# Recognition of the antirestriction protein ArdA by a minibinder

Target, ArdA: MQTLPNVSSYPESTAVGSGTISVFVTNLGKYNEGELVGEWLALPTTSEQVKQCFQRIGIDGINYDEYFLTDYESTVYGVSNYISEHSNLDELNYLACKLDELSHDEMEIYEAVIDVGDYVNSITDLINLSDNLDCFQSLSNISDEYDLGFYWIAESGCYSLKELGNLSNYFDYERYGHDITLEQNGTFYSGNYIYYTGETFSSDYDGESIPEEYCVLTEPNDFDD

Starting binder, 63 residues: MEEIPLSEFLARNGFRRGRPLFRFHEHFKRRGEDASVEARFGGRRYLVTFPADAEEPLIRELP

Co-folded model of the target and the binder:
């Protein structure tokens, strides 16, 4: 059949703007019926903005009561890799709020730890990481293994070049830096070296108990306007 | 304007947020069904069509 009677509307994306996390919230029922009805939602957001978003896309809790995410973005390196079509808006809003609290220096460490890849496997981990950045150290202006090796021998106070004497001219700083990088599971990010200090990582968020101040999904039945 | 592939339209005009339309096409292509959507880009109106036998969605401007 060439002509379809139901024509849905794909909205102008500029109205929502860019958030730390942005998601395309889609009416699942309409989608399955052949209508692409949804809109971009910037996070952090509010329960009122989510209610209005649902109203505009026809999620009324009566005829259509399910959403899903057909696209998602983040301004923070690597974060969108852990978002899926089934991700919970409350949890994503929680994460977005935590990311908005990070300073420039904290964000650098955050993204570097994600880039390592050993510490994060889920949105739960991303939220917990935002509260555990003091478990990692950033060494400024150390951009390669030679710099790192030289730092630990000459600048850290752990060794004395004076005691090495003329042998210091033959020291293989690059090889030592390489070994340190492997030992510390460190990474070179944005011209700095970031590594795990060995302090206890606290995983206070269990993946289910989202603090109510971040929750934006409300039961449609609980409202009278 | 003539009907063109959606990927060409987005690239030519510098629009980025088209992935839901591509997913929608793949969904209905697997079902062997055609669909269409009115879309807004840059303040203008377009018809995006999703032919089950096409490689990707097609787009043309509405009057």
């Amino acid at each position: 059949m060439q002509t379809l009677p139901n024509v849905s509307s794909y909205p102008e994306s500029t109205a929502v703007g860019s958030g730390t996390i942005s998601v395309f919230v889609t009416n699942l029922g309409k989608y399955n019926e052949g209508e692409l009805v949804g809109e971009w939602l910037a996070l952090p957001t509010t329960s009122e903005q989510v209610k209005q978003c649902f109203q505009r896309i026809g999620i009324d809790g009566i005829n259509y009561d399910e959403y899903f995410l057909t696209d998602y973005e983040s301004t923070v390196y690597g974060v969108s890799n852990y978002i899926s079509e089934h991700s919970n808006l409350d949890e994503l809003n929680y994460l977005a709020c935590k990311l908005d609290e990070l300073s420039h220096d904290e964000m650098e460490i955050y993204e570097a730890v994600i880039d390592v890849g050993d510490y994060v496997n889920s949105i739960t981990d991303l939220i917990n990481l935002s509260d555990n950045l003091d478990c990692f150290q950033s060494l400024s202006n150390i951009s390669d293994e030679y710099d790192l090796g030289f730092y630990w021998i000459a600048e850290s106070g752990c060794y004395s070049l004076k005691e090495l004497g003329n042998l210091s001219n033959y020291f293989d700083y690059e090889r030592y830096g390489h070994d340190i990088t492997l030992e510390q599971n460190g990474t070179f990010y944005s011209g700095n070296y970031i590594y795990y200090t060995g302090e206890t990582f606290s995983s206070d968020y269990d993946g289910e108990s989202i603090p109510e101040e971040y929750c934006v999904l409300t039961e449609p039945n609980d409202f009278d306007d | 304007m003539e009907e063109i592939p959606l990927s060409e339209f987005l690239a030519r005009n510098g629009f980025r947020r088209g992935r839901p339309l591509f997913r929608f096409h793949e969904h209905f292509k697997r079902r062997g069904e055609d669909a269409s959507v009115e879309a807004r880009f840059g303040g203008r109106r377009y018809l995006v069509t999703f032919p089950a036998d096409a490689e990707e969605p097609l787009i043309r401007e509405l009057p």

The site centred on ArdA's Tyr10, whose backbone paired with the binder's first strand. The binder's second helix lay across target Phe24, Tyr31, Leu36 and Thr70, while binder Arg17, Arg19 and Arg23 formed salt bridges with target Glu73, Asp71 and Glu85, respectively.

Every structure and binding outcome here came from computation, not experiment. Each candidate was made by swapping residues in the parent sequence, the best binder up to that point.

## 1. Pro20 and Val37

Serine in place of Pro20, with arginine in place of Val37, was worth a look because it greatly impaired predicted binding. In the helix, Pro20 had nestled among target Tyr10, Phe24, Thr70 and Asp71, whereas Val37, on the strand, had only grazed the site. The candidate could not be placed reliably on ArdA, and neither swap could be blamed alone.

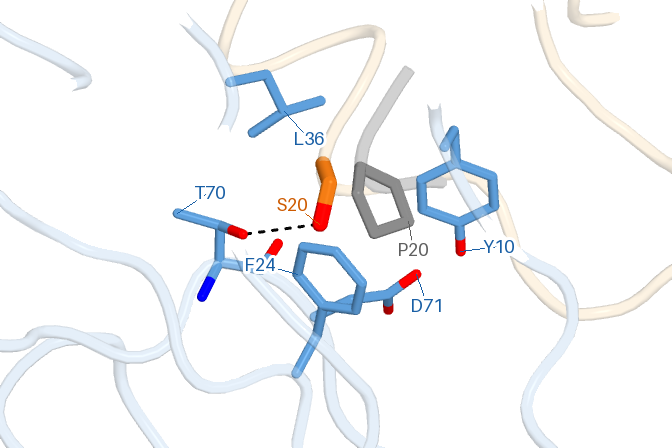
Serine (orange) in place of Pro20 (gray), with target Tyr10, Phe24, Leu36, Thr70 and Asp71 in blue. Only one of the repeated predictions is pictured each time, with dashes for its possible hydrogen bonds; the text counts only contacts that most of the models share.

## 2. Pro20 and Ala39

The predicted effect of serine in place of Pro20 and valine in place of Ala39 was much weaker binding. Both original residues had rested against target Tyr10, and again no dependable complex emerged. Suspicion fell on the shared serine, although it was never tested by itself.

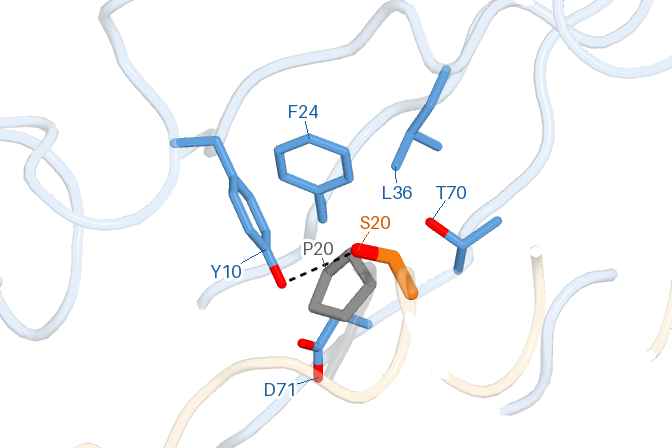
Serine in place of Pro20, amid target Tyr10, Phe24, Thr70 and Asp71.

## 3. Gly42 and Gly43

With lysine in place of Gly42 and alanine in place of Gly43, the candidate was expected to bind less tightly than the parent sequence. Both loop positions lost their backbone hydrogen bonds to target Glu12, and binder Arg40 lost its packing there. Glycine permits backbone angles that other residues resist, which this turn may have needed.

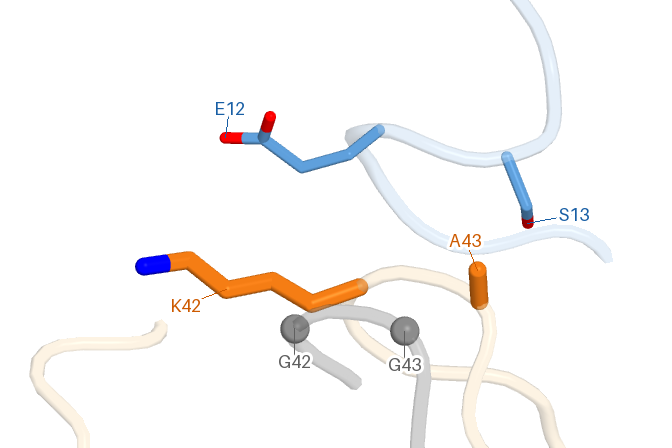
Lysine and alanine in place of Gly42 and Gly43, near target Glu12 and Ser13.

## 4. Gly18 and Val37

For alanine in place of Gly18 and threonine in place of Val37, the computed verdict was beneficial. Loop position 18 still only brushed target Tyr10. Threonine, a strand-friendly residue like valine but with a hydroxyl, added a hydrogen bond to the backbone of target Ser8. That bond or a stiffer loop could have helped, and both swaps entered the parent sequence.

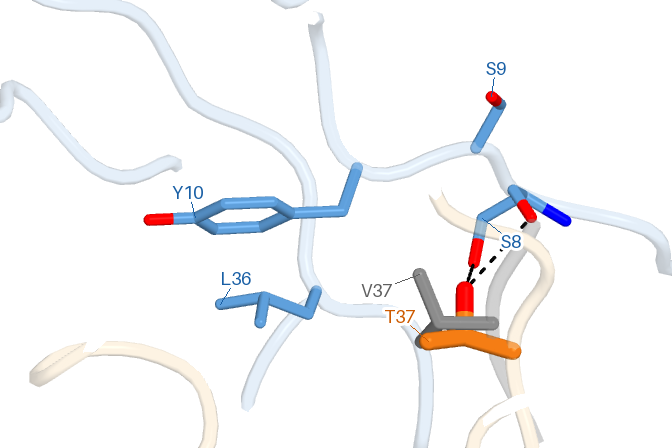
Threonine in place of Val37, beside target Ser8, Ser9, Tyr10 and Leu36.

## 5. Arg16

Serine in place of Arg16 merited attention because it improved predicted binding. This loop position gave up a salt bridge to target Glu73, and binder Phe24 lost a backbone hydrogen bond to target Tyr31. Binder Arg17, however, gained a bond to the backbone of target Val16, perhaps settling better without a second arginine competing for the same glutamate. The swap was carried forward.

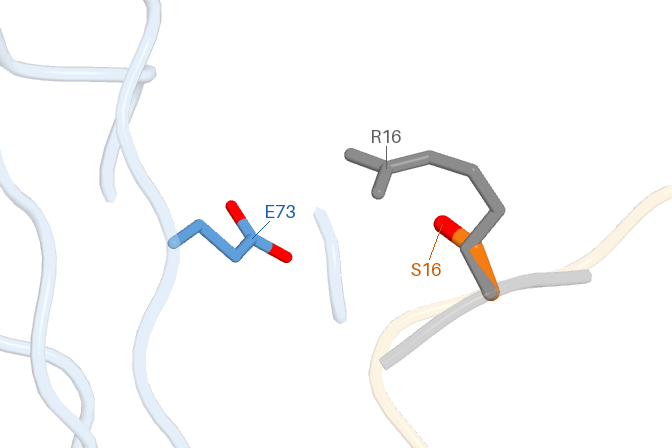
Serine in place of Arg16, with target Glu73.

## 6. Arg17

The expected effect of glutamate in place of Arg17 was far weaker binding. From its loop, the arginine had lain against target Trp40, bonded to the backbone of target Ser13 and Val16, and paired with target Glu73. The candidate had no trustworthy placement, plausibly because a short acid could not make those contacts and now faced a like charge.

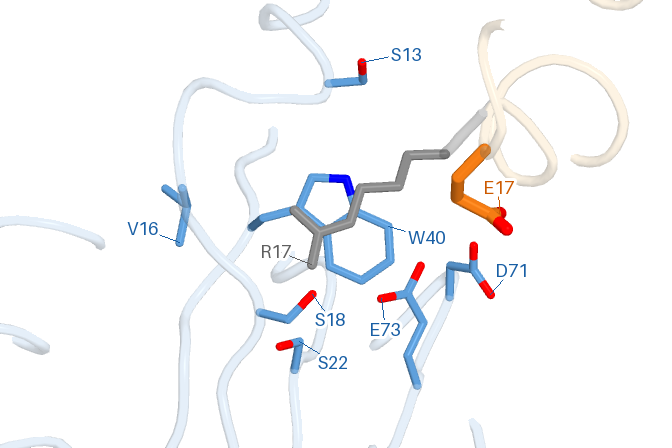
Glutamate in place of Arg17, laid onto the parent's pose near target Ser13, Val16, Trp40 and Glu73.

## 7. Leu21

Taken alone, isoleucine in place of Leu21 gave a candidate predicted to bind about as tightly as the parent sequence. This helix position kept target Tyr10 but let go of target Leu36. A new backbone bond from binder Glu38 to target Ser8 may have offset one lost between binder Arg31 and target Asn32. Leucine stayed.

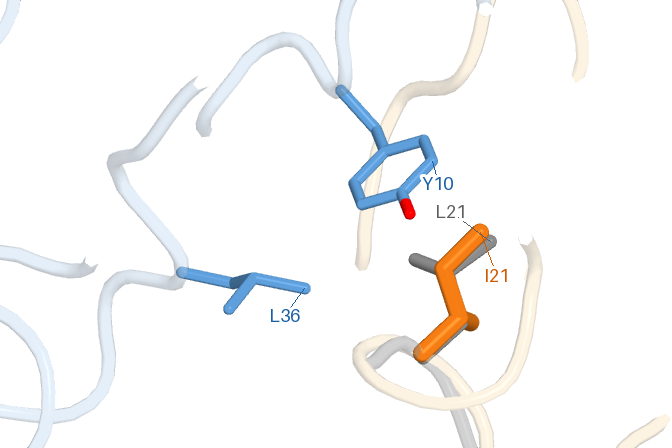
Isoleucine in place of Leu21, beside target Tyr10 and Leu36.

## 8. Ala39

Phenylalanine in place of Ala39 was computed to be strongly detrimental. The ring still met target Tyr10 and new contacts appeared elsewhere, but binder Arg17 lost hold of target Ser13, and binder Arg23 lost its backbone bond to target Tyr31. Bulk on this strand probably pushed neighbouring contacts out of alignment.

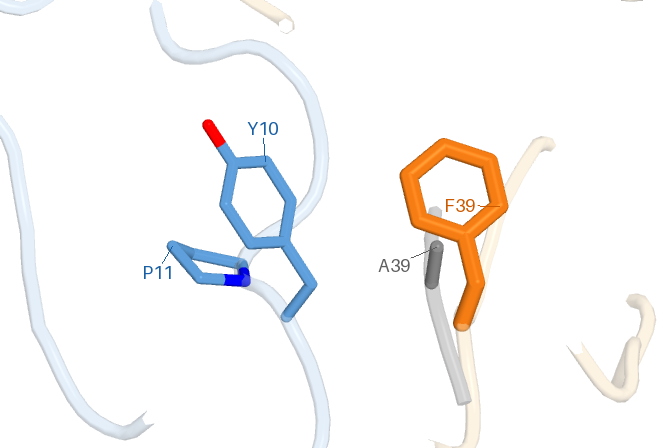
Phenylalanine in place of Ala39, with target Tyr10 and Pro11.

## 9. Ala39

Leucine in place of Ala39 was instructive because it impaired modelled binding. Contact with target Tyr10 survived, but binder Arg17 again left target Ser13, and binder Pro20 slipped off target Thr70. A smaller penalty than for phenylalanine suggested that space here was limited.

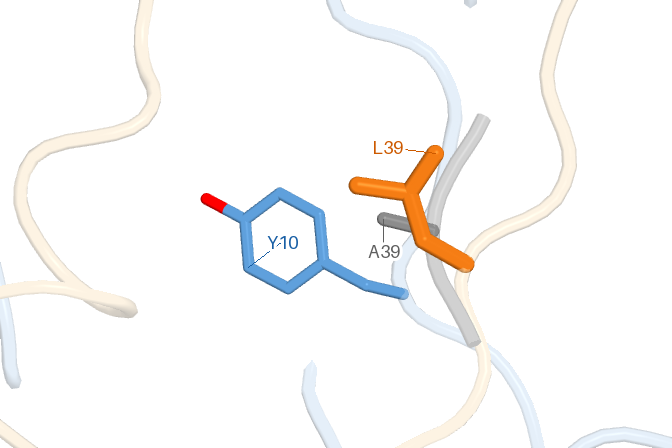
Leucine in place of Ala39, beside target Tyr10.

## 10. Arg17 and His27

The predicted effect of tyrosine in place of Arg17 and phenylalanine in place of His27 was much weaker binding. Phe27, in the helix, preserved the contact with target Tyr31. Tyr17 touched target Val16 but forfeited the salt bridge and the packing against target Trp40, making it the likelier, though unproven, cause.

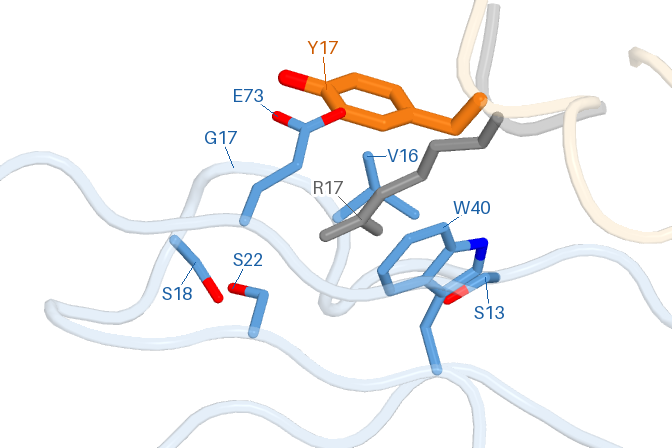
Tyrosine in place of Arg17, among target Ser13, Val16, Trp40 and Glu73.

## 11. Thr37 and Glu38

With histidine in place of Thr37 and tryptophan in place of Glu38, the candidate was expected to bind far less tightly. In the parent sequence, Thr37 now made only glancing contacts, while Glu38 lay against target Ser9 and paired backbones with target Tyr10. Two bulky rings may have disrupted that pairing, but there was no reliable complex to inspect.

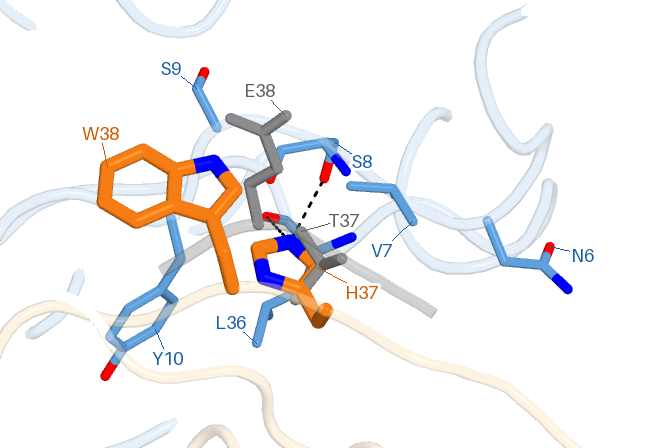
Histidine and tryptophan in place of Thr37 and Glu38, along target Asn6 to Tyr10 and Leu36.

## 12. Arg17

For glutamine in place of Arg17, the computed verdict was strongly detrimental. Glutamine still reached target Trp40 and hydrogen-bonded to target Ser13 and Glu73, but could form no salt bridge, and several helix contacts lapsed. Polarity alone apparently could not replace arginine's charge and reach.

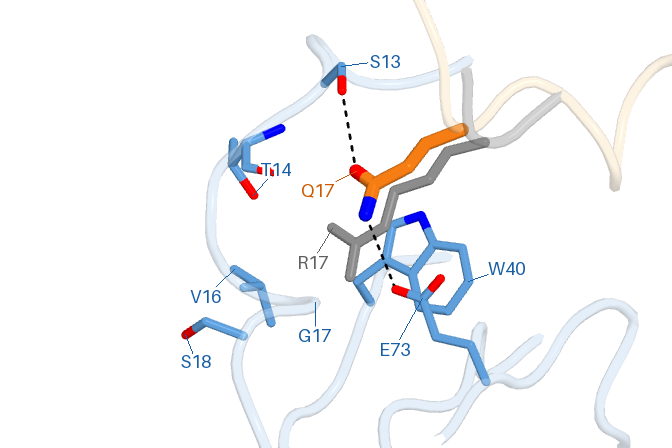
Glutamine in place of Arg17, near target Ser13, Val16, Trp40 and Glu73.

## 13. Arg23 and Phe24

Tyrosine in place of Arg23, with leucine in place of binder Phe24, deserved a look because it left predicted binding about the same. Tyr23 traded the salt bridge with target Glu85 for a hydrogen bond and added packing against target Tyr31 and Phe68. Leu24 kept only target Leu36 from a broader patch. Gains and losses along the helix may have cancelled, and neither swap was kept.

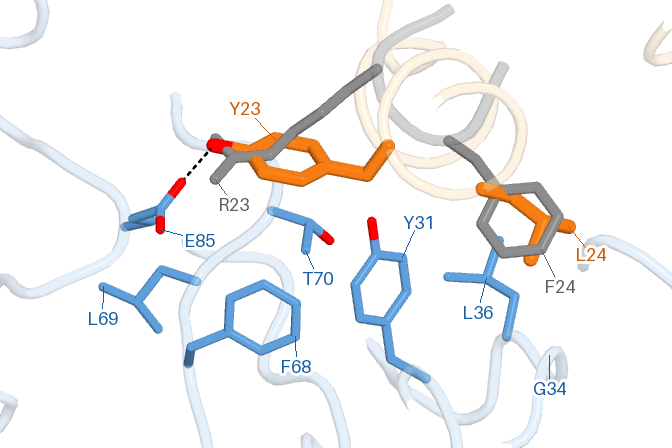
Tyrosine and leucine in place of binder Arg23 and Phe24, with target Tyr31, Leu36, Phe68, Thr70 and Glu85.

## 14. Leu21

The expected effect of tryptophan in place of Leu21 was neither stronger nor weaker binding. The indole kept target Leu36 and exchanged target Tyr10 for target Phe24, while the contacts of binder Arg17 rearranged. The position seemed to accept varied hydrophobic shapes, and the parent sequence stood.

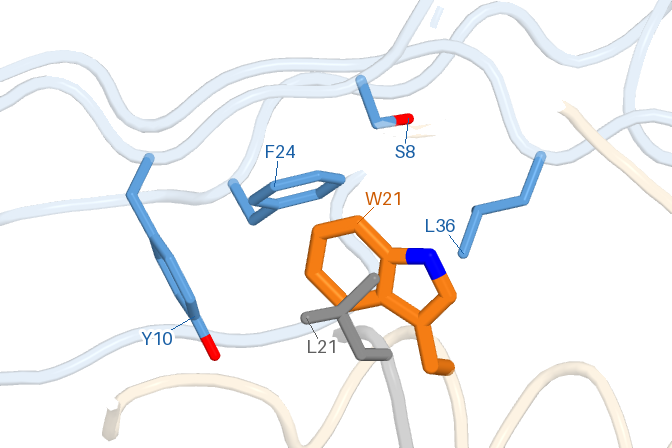
Tryptophan in place of Leu21, among target Ser8, Tyr10, Phe24 and Leu36.

## 15. Phe41

Taken alone, leucine in place of Phe41 was predicted to loosen binding greatly. In the parent sequence this strand residue only skimmed target Tyr10 and Glu12, so its direct contacts did not explain the loss. The ring may have supported the binder's own fold, since binder Arg17 also changed partners.

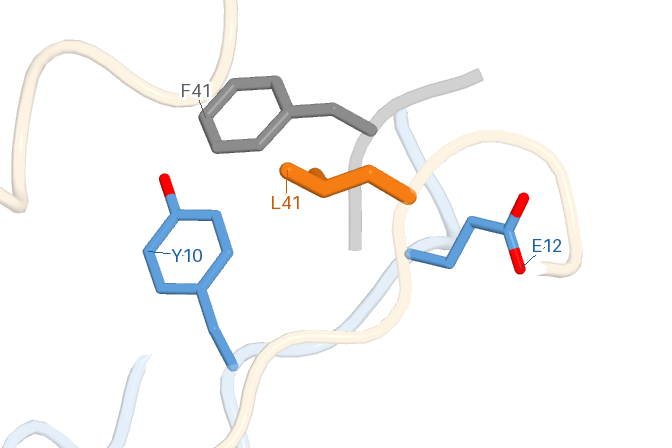
Leucine in place of Phe41, near target Tyr10 and Glu12.

## 16. Phe28

Glutamine in place of Phe28 was computed to be beneficial. Contact with target Gly34 faded, and binder Arg31 lost its bond to target Asn32, but binder His27 gained one to the backbone of target Tyr31. A polar residue may have suited this edge of the helix better than a ring. The swap joined the parent sequence.

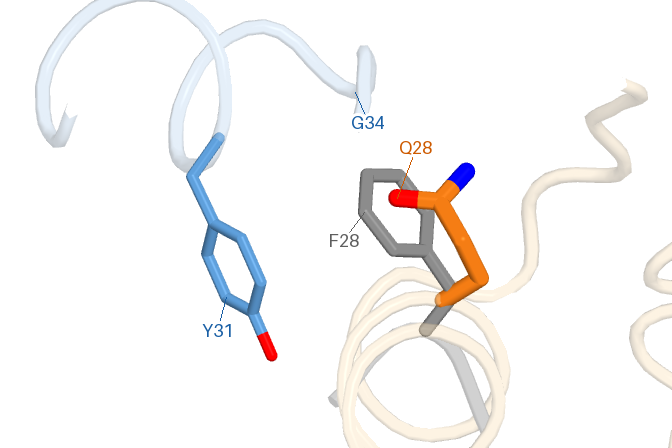
Glutamine in place of Phe28, beside target Tyr31 and Gly34.

## 17. Pro20

Asparagine in place of Pro20 was of interest because it impaired predicted binding. Asparagine retained target Phe24, Thr70 and Asp71 but lost target Tyr10, and the binder shifted, costing its Arg17 hydrogen bonds to target Tyr10 and Ser13. This single swap suggested that proline's compact, nonpolar ring helped seat the helix. Proline stayed.

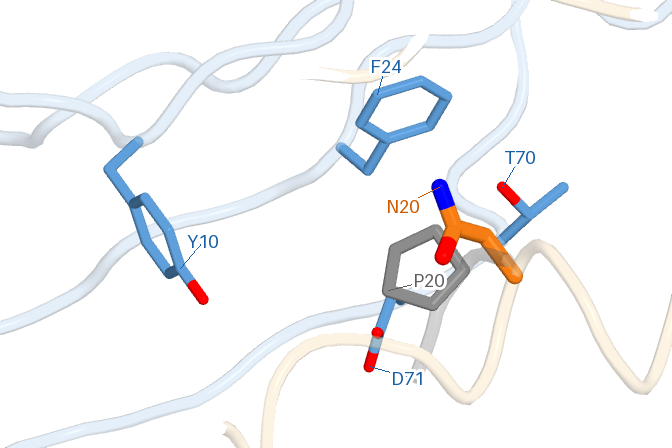
Asparagine in place of Pro20, amid target Tyr10, Phe24, Thr70 and Asp71.

## What ArdA asked of a binder

The best design was candidate 16, predicted to bind far better than the start. It carried serine in place of Arg16, alanine in place of Gly18, threonine in place of Val37 and glutamine in place of Phe28.

Final binder: MEEIPLSEFLARNGFSRARPLFRFHEHQKRRGEDASTEARFGGRRYLVTFPADAEEPLIRELP

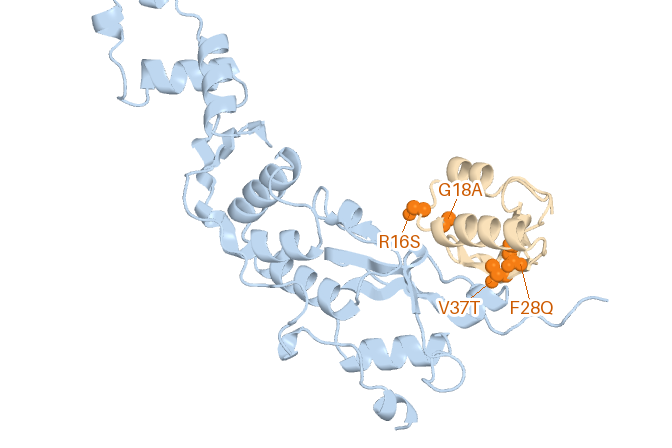
The final complex, with ArdA pale blue, the binder pale orange and side chains that differ from the start as orange spheres.

The predictions favored arginine at binder position 17, reaching across target Trp40 to Glu73, and compact residues around target Tyr10: proline at 20 and alanine at 39. They also favored keeping binder Phe41, the glycine pair at 42 and 43, and the backbone pairing of positions 38 and 40 with target Tyr10.

Along the binder's helix, Arg19 supplied a salt bridge, though it was never varied, and His27 met target Tyr31. Position 21 accepted several hydrophobic residues, and positions 23 and 24 fared similarly as arginine with phenylalanine or tyrosine with leucine. The modelled gains came at the margins, mostly with neutral polar residues. The predictions argued against removing the charge at 17, replacing Pro20, enlarging Ala39, or putting bulky rings at 37 and 38 together.